Antibody variants against a bacterial DUF5659 domain-containing protein

The target was a bacterial DUF5659 domain-containing protein, represented by this sequence: MENKNHTPEDYKYIPLDDPAFVFTTYDLGCSAALLCGGFELLSLNKENPHKSLFVFRRADGIDDVVDLYWSDRLEVKARSFFDSIKALKNRLYSSD

The starting antibody Fv, numbered sequentially along each chain, was: VH: QITLKESGPTLVKPTQTLTLTCTFSGFPFVFPGESLSWIRQPPGKALEWLASIDTDGDKSYNPSLKSRLTVTKDTSKNQVVLTMTNMDPVDTATYYCARILSRIISYWGQGTLVTVSS VL: DIQMTQSPSSLSTSVGDRVTITCRASQDISKYLAWYQQKPGKAPKLLIYEASRLKSGVASRFSGSGSGTDFTFTISSLQPEDVATYFCQQDYSLPPTFGQGTKLEIK

The predicted pose of the binder on its target:
Amino acid sequence: MENKNHTPEDYKYIPLDDPAFVFTTYDLGCSAALLCGGFELLSLNKENPHKSLFVFRRADGIDDVVDLYWSDRLEVKARSFFDSIKALKNRLYSSD
Amino acid sequence: QITLKESGPTLVKPTQTLTLTCTFSGFPFVFPGESLSWIRQPPGKALEWLASIDTDGDKSYNPSLKSRLTVTKDTSKNQVVLTMTNMDPVDTATYYCARILSRIISYWGQGTLVTVSS
Amino acid sequence: DIQMTQSPSSLSTSVGDRVTITCRASQDISKYLAWYQQKPGKAPKLLIYEASRLKSGVASRFSGSGSGTDFTFTISSLQPEDVATYFCQQDYSLPPTFGQGTKLEIK
Repeated sequence: MENKNHTPEDYKYIPLDDPAFVFTTYDLGCSAALLCGGFELLSLNKENPHKSLFVFRRADGIDDVVDLYWSDRLEVKARSFFDSIKALKNRLYSSD
Repeated sequence: QITLKESGPTLVKPTQTLTLTCTFSGFPFVFPGESLSWIRQPPGKALEWLASIDTDGDKSYNPSLKSRLTVTKDTSKNQVVLTMTNMDPVDTATYYCARILSRIISYWGQGTLVTVSS
Repeated sequence: DIQMTQSPSSLSTSVGDRVTITCRASQDISKYLAWYQQKPGKAPKLLIYEASRLKSGVASRFSGSGSGTDFTFTISSLQPEDVATYFCQQDYSLPPTFGQGTKLEIK
């Protein structure tokens, strides 16, 4: 995947600190629920050395999943949720 | 962007069979407790639930209309199809496709008006 | 089927007034009741679920309460954009059923 700098704007700017464009959470479970729903994890913000902040692209429907997760009403497939937890943990610890 | 779009005929003669298609996008349709539903609203009257199909393909029907209804899905095409037999002028209504997640109707299509007359 | 009876059927009031709409279920539905707003020519919009939970992005002037058979929907201070028909809906048992609606107008 080699790109030349001559291409038009190949990448779109997304302001990772703007709540209109991202949803953020420190919670691993909420993040795994979002992955099960097909939402895109953009990055991990590790500025706090004791907690990583999960940064998701804000997309239609994301607030519904978040609300249902915290109210303990969201259903997920057990293996899918466990695999999402594992994937998030691998990302948390492999880059540091 | 979550969207649901109903398509099909807008005019149907009595006794004919109505077939409506809902094309959905913007969500992967993967959660247990997630379903796509058909709901209709006769002009000036209450909404009436018709049928649902969930992510596992399990179907539910309004008992008063069950003999006339069939719902199917084709997830490879992001479509859910409603068939309603033996249409009558009292079935004139706006027909909606809706997404249900955890018992909540979170998103509705714009609806399509189906008129049943000679 | 569980019948949902709304009152009033229509209501005309002034901007800034408190609006109260009631919904009664023909049997105990616990807290499994939703409230929708529907403007002419548009699909319903969910405002409240589980009797009192405000859906994300819905204005805080909307609220709901009740359990069992008697439920109340309130607009604390009516705004011009709130002109619509409002419906309750039970999701306790199949088939889900809807109230007939309350048409809300501004004097």

All structures and binding effects described here were computed, not measured.

The first mutant, VH P28T, left predicted binding essentially unchanged. In CDR-H1, Pro28 had rested against target Gly37, whereas threonine formed a hydrogen bond to that residue's backbone. One small contact apparently replaced another of similar value, and proline was retained.

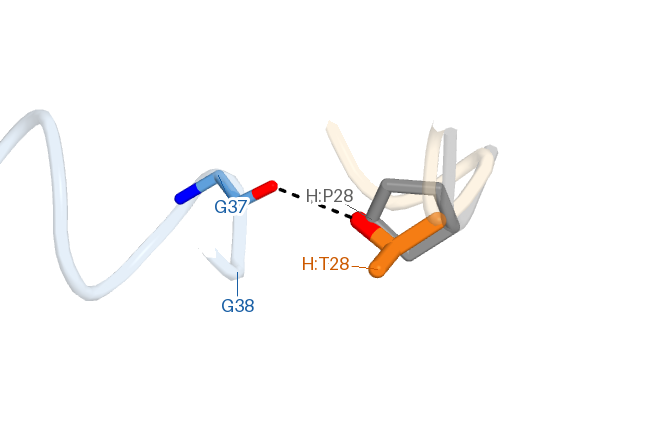
VH P28T beside target Gly37 and Gly38, with the old side chain in gray, the new one in orange and target residues in blue. These views use one predicted model apiece and draw its polar contacts as dashes; the description keeps to bonds found in a majority of the models.

With VH F31N, predicted affinity fell sharply. Phe31 of CDR-H1 had covered a largely nonpolar patch formed by target Cys36, Gly37, Val65, Leu74 and Val76. The mutant could not be placed reliably on the target and was discarded. A small polar amide was probably a poor substitute for an aromatic ring on such a surface.

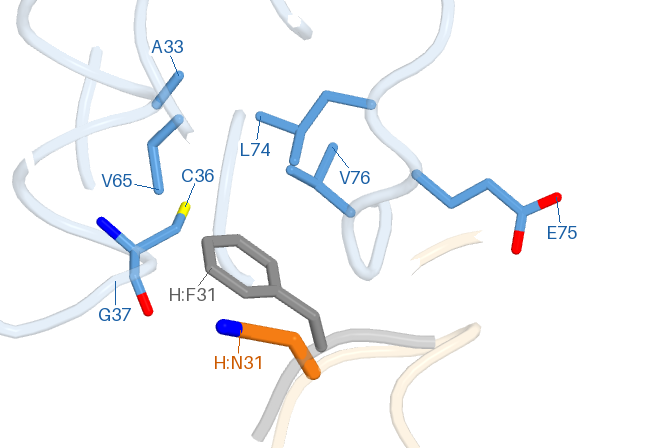
VH F31N laid onto the earlier pose, with target Cys36, Gly37, Val65, Leu74 and Val76.

The neighboring substitution VH P32S was predicted to be very harmful and was not kept. Proline had lain against target Glu75, Val76 and Lys77, and serine gave no dependable model of the complex. Proline both restricts the backbone and offers a nonpolar ring, so either property may have been missed.

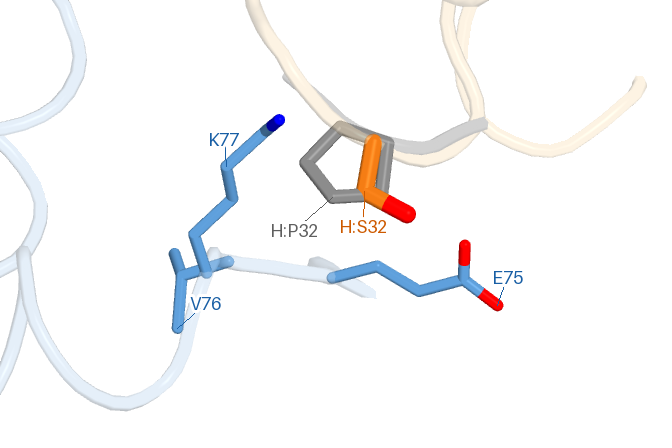
VH P32S laid onto the earlier pose, with target Glu75, Val76 and Lys77.

Combining VH F31G, VH L101I and VL Y49D greatly reduced predicted binding. Beforehand, VH Phe31 had occupied its nonpolar patch, Leu101 of CDR-H3 had contacted target Leu68, and Tyr49 of the VL framework had grazed target Asp67. No reliable bound arrangement emerged, and all three substitutions were dropped. Loss of the phenyl ring was a plausible cause, given F31N, but the effects could not be separated.

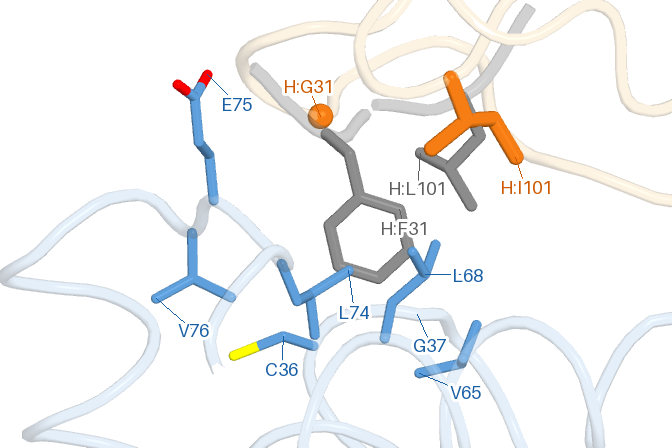
VH F31G and L101I laid onto the earlier pose, with target Cys36, Val65, Leu68, Leu74 and Val76.

VH P32D was expected to hurt severely and was rejected. Like serine, aspartate removed the ring that lay along target residues 75 to 77 and left the binding mode uncertain. Any attraction between its carboxylate and target Lys77 appeared insufficient to compensate.

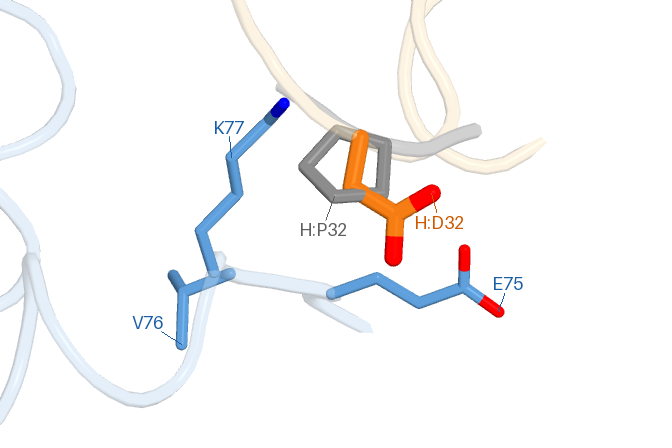
VH P32D laid onto the earlier pose, with target Glu75, Val76 and Lys77.

In CDR-L1, VL K31Y caused a large fall in predicted affinity. Lys31 had stood near target Arg73, so removing its positive charge might have relieved a repulsion. Yet the tyrosine mutant could not be positioned with confidence. The contacts did not explain the result, and lysine stayed.

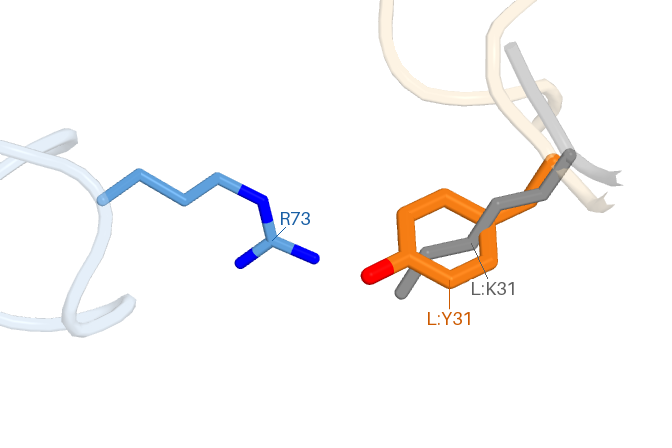
VL K31Y laid onto the earlier pose, with target Arg73.

A mutant carrying VH P28L, VH L101K and VL R53Y was predicted to bind far more weakly and was set aside. The original residues had met target Gly37, Leu68 and, marginally, Ser71, respectively; the new contacts could not be established. Putting a charged lysine against the nonpolar target Leu68 may have been costly, although that substitution was never tested alone.

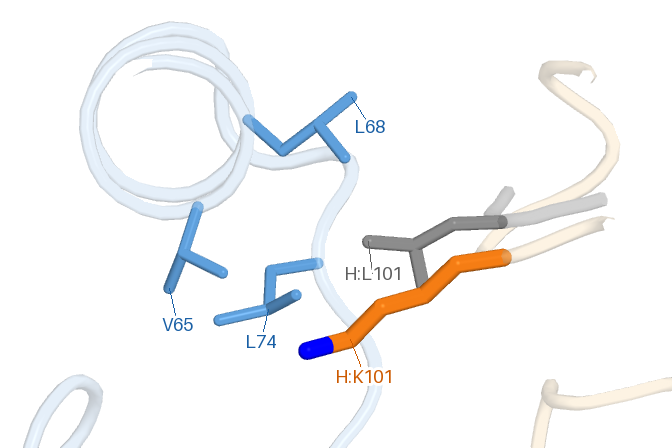
VH L101K laid onto the earlier pose, with target Val65, Leu68 and Leu74.

The framework substitution VL Y49W improved predicted binding. Where tyrosine had only brushed target Asp67, tryptophan lay against Asp67, Leu68 and Ser71 on a target helix. The larger indole ring presumably covered surface that the phenol could not reach. This mutant became the best design so far and the parent of the next.

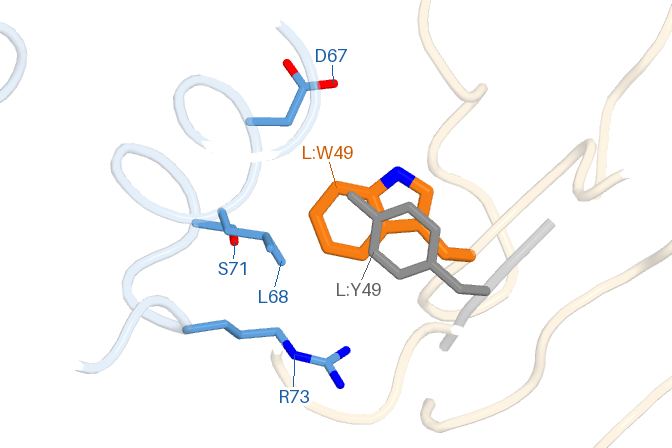
VL Y49W with target Asp67, Leu68, Ser71 and Arg73.

On that background, VH P32R was predicted to be harmful. Arginine contacted target Glu75 and made a main-chain hydrogen bond with it, but lacked proline's contacts with Val76 and Lys77. VH Gly33 also lost its backbone hydrogen bond to target Glu75. Elsewhere, VH Pro28 gained contact with target Gly37, and VH Asp56 formed a salt bridge with target Lys77. These gains apparently did not repay the loss of proline's fit, and the substitution was not kept.

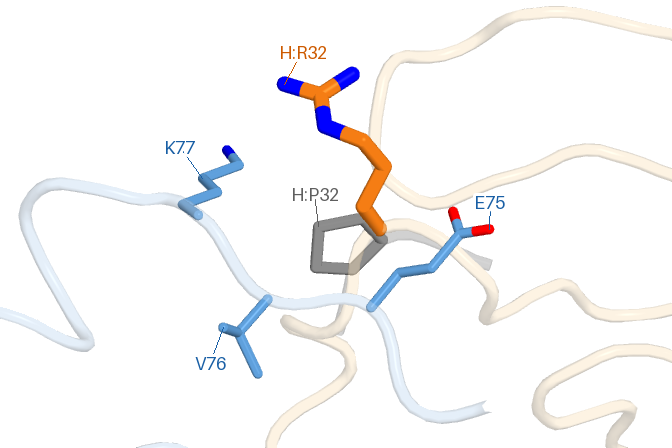
VH P32R with target Glu75, Val76 and Lys77.

When VH S102A, VL S30D and VL E50D were introduced together, predicted affinity rose. In CDR-H3, Ala102 preserved serine's contacts with target Leu68 and Arg73 and the hydrogen bond from its own backbone to Arg73, giving up the one made by the hydroxyl. In CDR-L2, Asp50 maintained glutamate's contact and salt bridge with target Arg73, while position 30 of CDR-L1 had no persistent contact before or after. VH Gly33 lost its hydrogen bond to target Glu75, and VH Tyr107 its packing against target Gly61.

The contacts therefore offered no clear reason for the gain. The shorter acid or the added negative charge may have suited target Arg73, but no single substitution could be credited. All three were carried forward.

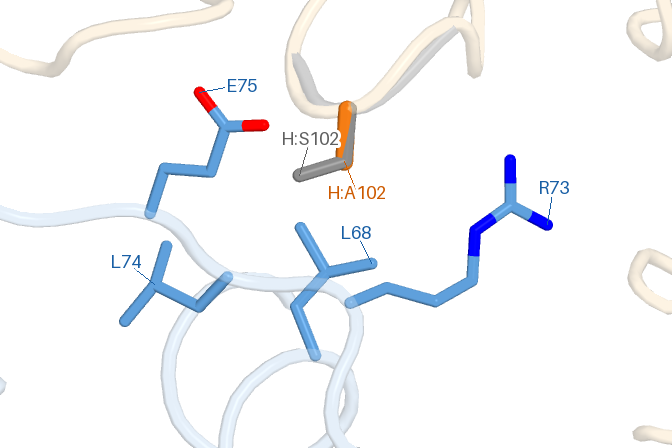
VH S102A with target Leu68, Arg73, Leu74 and Glu75.

The VH combination P28S, A102W and Y107N was expected to hurt badly and was discarded. Pro28 had only skimmed target Gly37, but Ala102 had sat against target Leu68 and Arg73, and Tyr107 of CDR-H3 had both touched and hydrogen-bonded to target Asp60. No trustworthy complex was obtained. Crowding by tryptophan and loss of the tyrosine contacts were both possible causes.

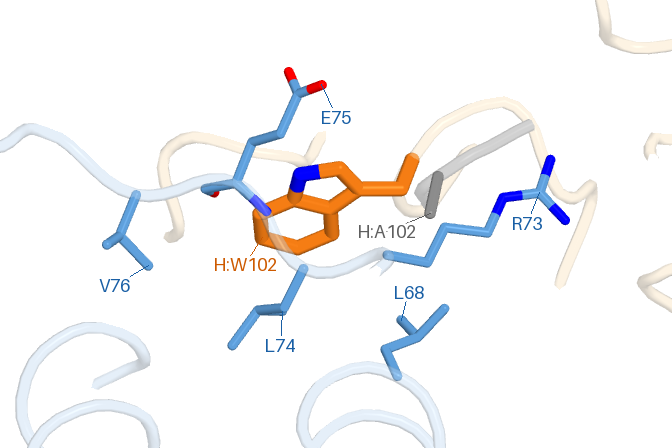
VH A102W laid out with target Leu68, Arg73, Leu74, Glu75 and Val76.

On its own, VH A102N reduced predicted binding. Asparagine kept the backbone hydrogen bond to target Arg73, added another to that residue's main chain and reached Leu74, but no longer touched Leu68. The antibody shifted, and VL Arg53 lost contact with target Ser71. The site seemed to accommodate a small side chain better than a larger one with an extra hydrogen bond, and alanine remained.

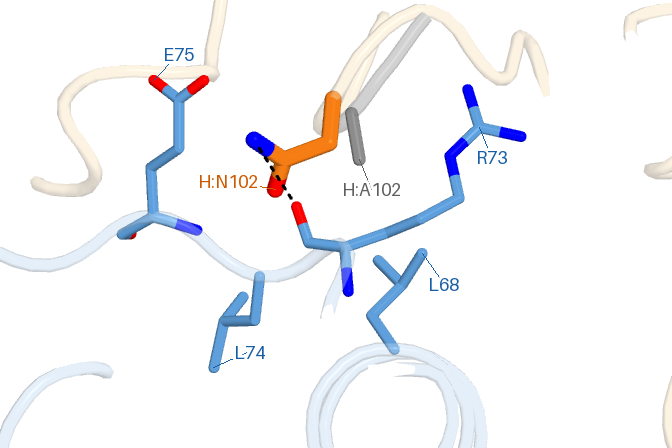
VH A102N with target Leu68, Arg73, Leu74 and Glu75.

VL K55R, in CDR-L2, was predicted to be helpful and joined the best design so far. Both lysine and arginine formed a salt bridge with target Asp64, so no new partner accounted for the difference. The longer reach and broad guanidinium group of arginine may have paired better with the carboxylate.

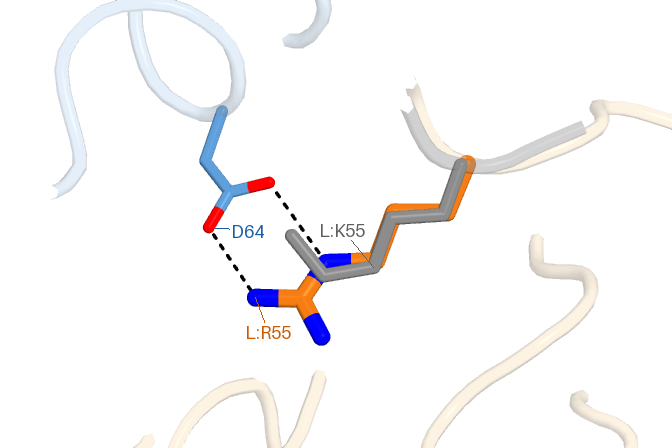
VL K55R with target Asp64.

VH D56L, in CDR-H2, was predicted to be harmless but brought no benefit, and was not adopted. Aspartate had made only glancing contact with target Lys77, and leucine made no lasting contact. Tolerance of so large a chemical change suggested a peripheral position.

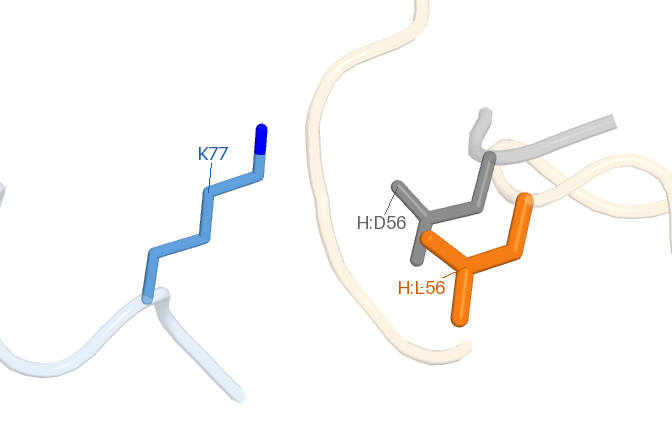
VH D56L with target Lys77.

Together, VH P28R, VH P32A and VL W49Y lowered predicted affinity steeply, and none was retained. VH Arg28 met target Gly38 in place of proline's faint contact with Gly37. VH Ala32 touched target Glu75 and Val76 and made a main-chain hydrogen bond with Glu75, but missed Lys77. VL Tyr49 contacted target Leu68 and Arg73, giving up Asp67 and Ser71. Earlier single mutants cast suspicion on both the loss of VH Pro32 and the return to tyrosine, though their shares were unknown.

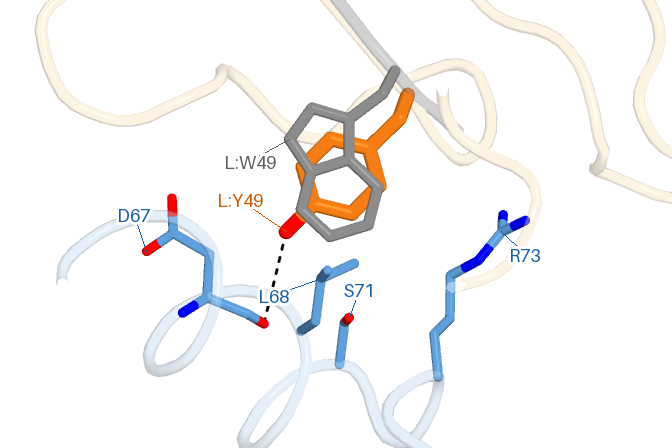
VL W49Y with target Asp67, Leu68, Ser71 and Arg73.

The best design overall carried VH S102A and VL S30D, Y49W, E50D and K55R. Its complex was modelled with confidence, and its predicted binding was far better than that of the starting antibody. Its sequence was: VH: QITLKESGPTLVKPTQTLTLTCTFSGFPFVFPGESLSWIRQPPGKALEWLASIDTDGDKSYNPSLKSRLTVTKDTSKNQVVLTMTNMDPVDTATYYCARILARIISYWGQGTLVTVSS VL: DIQMTQSPSSLSTSVGDRVTITCRASQDIDKYLAWYQQKPGKAPKLLIWDASRLRSGVASRFSGSGSGTDFTFTISSLQPEDVATYFCQQDYSLPPTFGQGTKLEIK

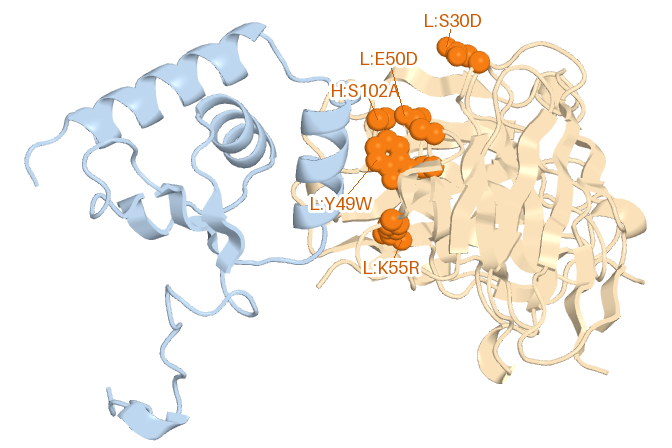
The final complex, with the target in pale blue, the antibody in pale orange and side chains that differ from the start as orange spheres.

For this target, the predictions favored an aromatic ring at VH 31, over the nonpolar patch around target Val65, Leu74 and Val76, followed by proline at VH 32. Around target Leu68, the preferred design placed leucine at VH 101, a small residue at VH 102 and the broad ring of tryptophan at VL 49. Polar contacts completed the interface: target Arg73 paired with VL Asp50 and Asp91 and lay against VL Tyr32 and VH Ile104, target Asp60 was held by VH Ile2 and Tyr107, and target Asp64 was better matched by arginine than by lysine at VL 55.

The predictions argued against small or polar residues at VH 31, replacement of VH Pro32, larger side chains at VH 102 and tyrosine at VL 31. Threonine at VH 28 and leucine at VH 56 were tolerated. At VH 32 and 102, preserving close packing was favored over trading it for new polar contacts.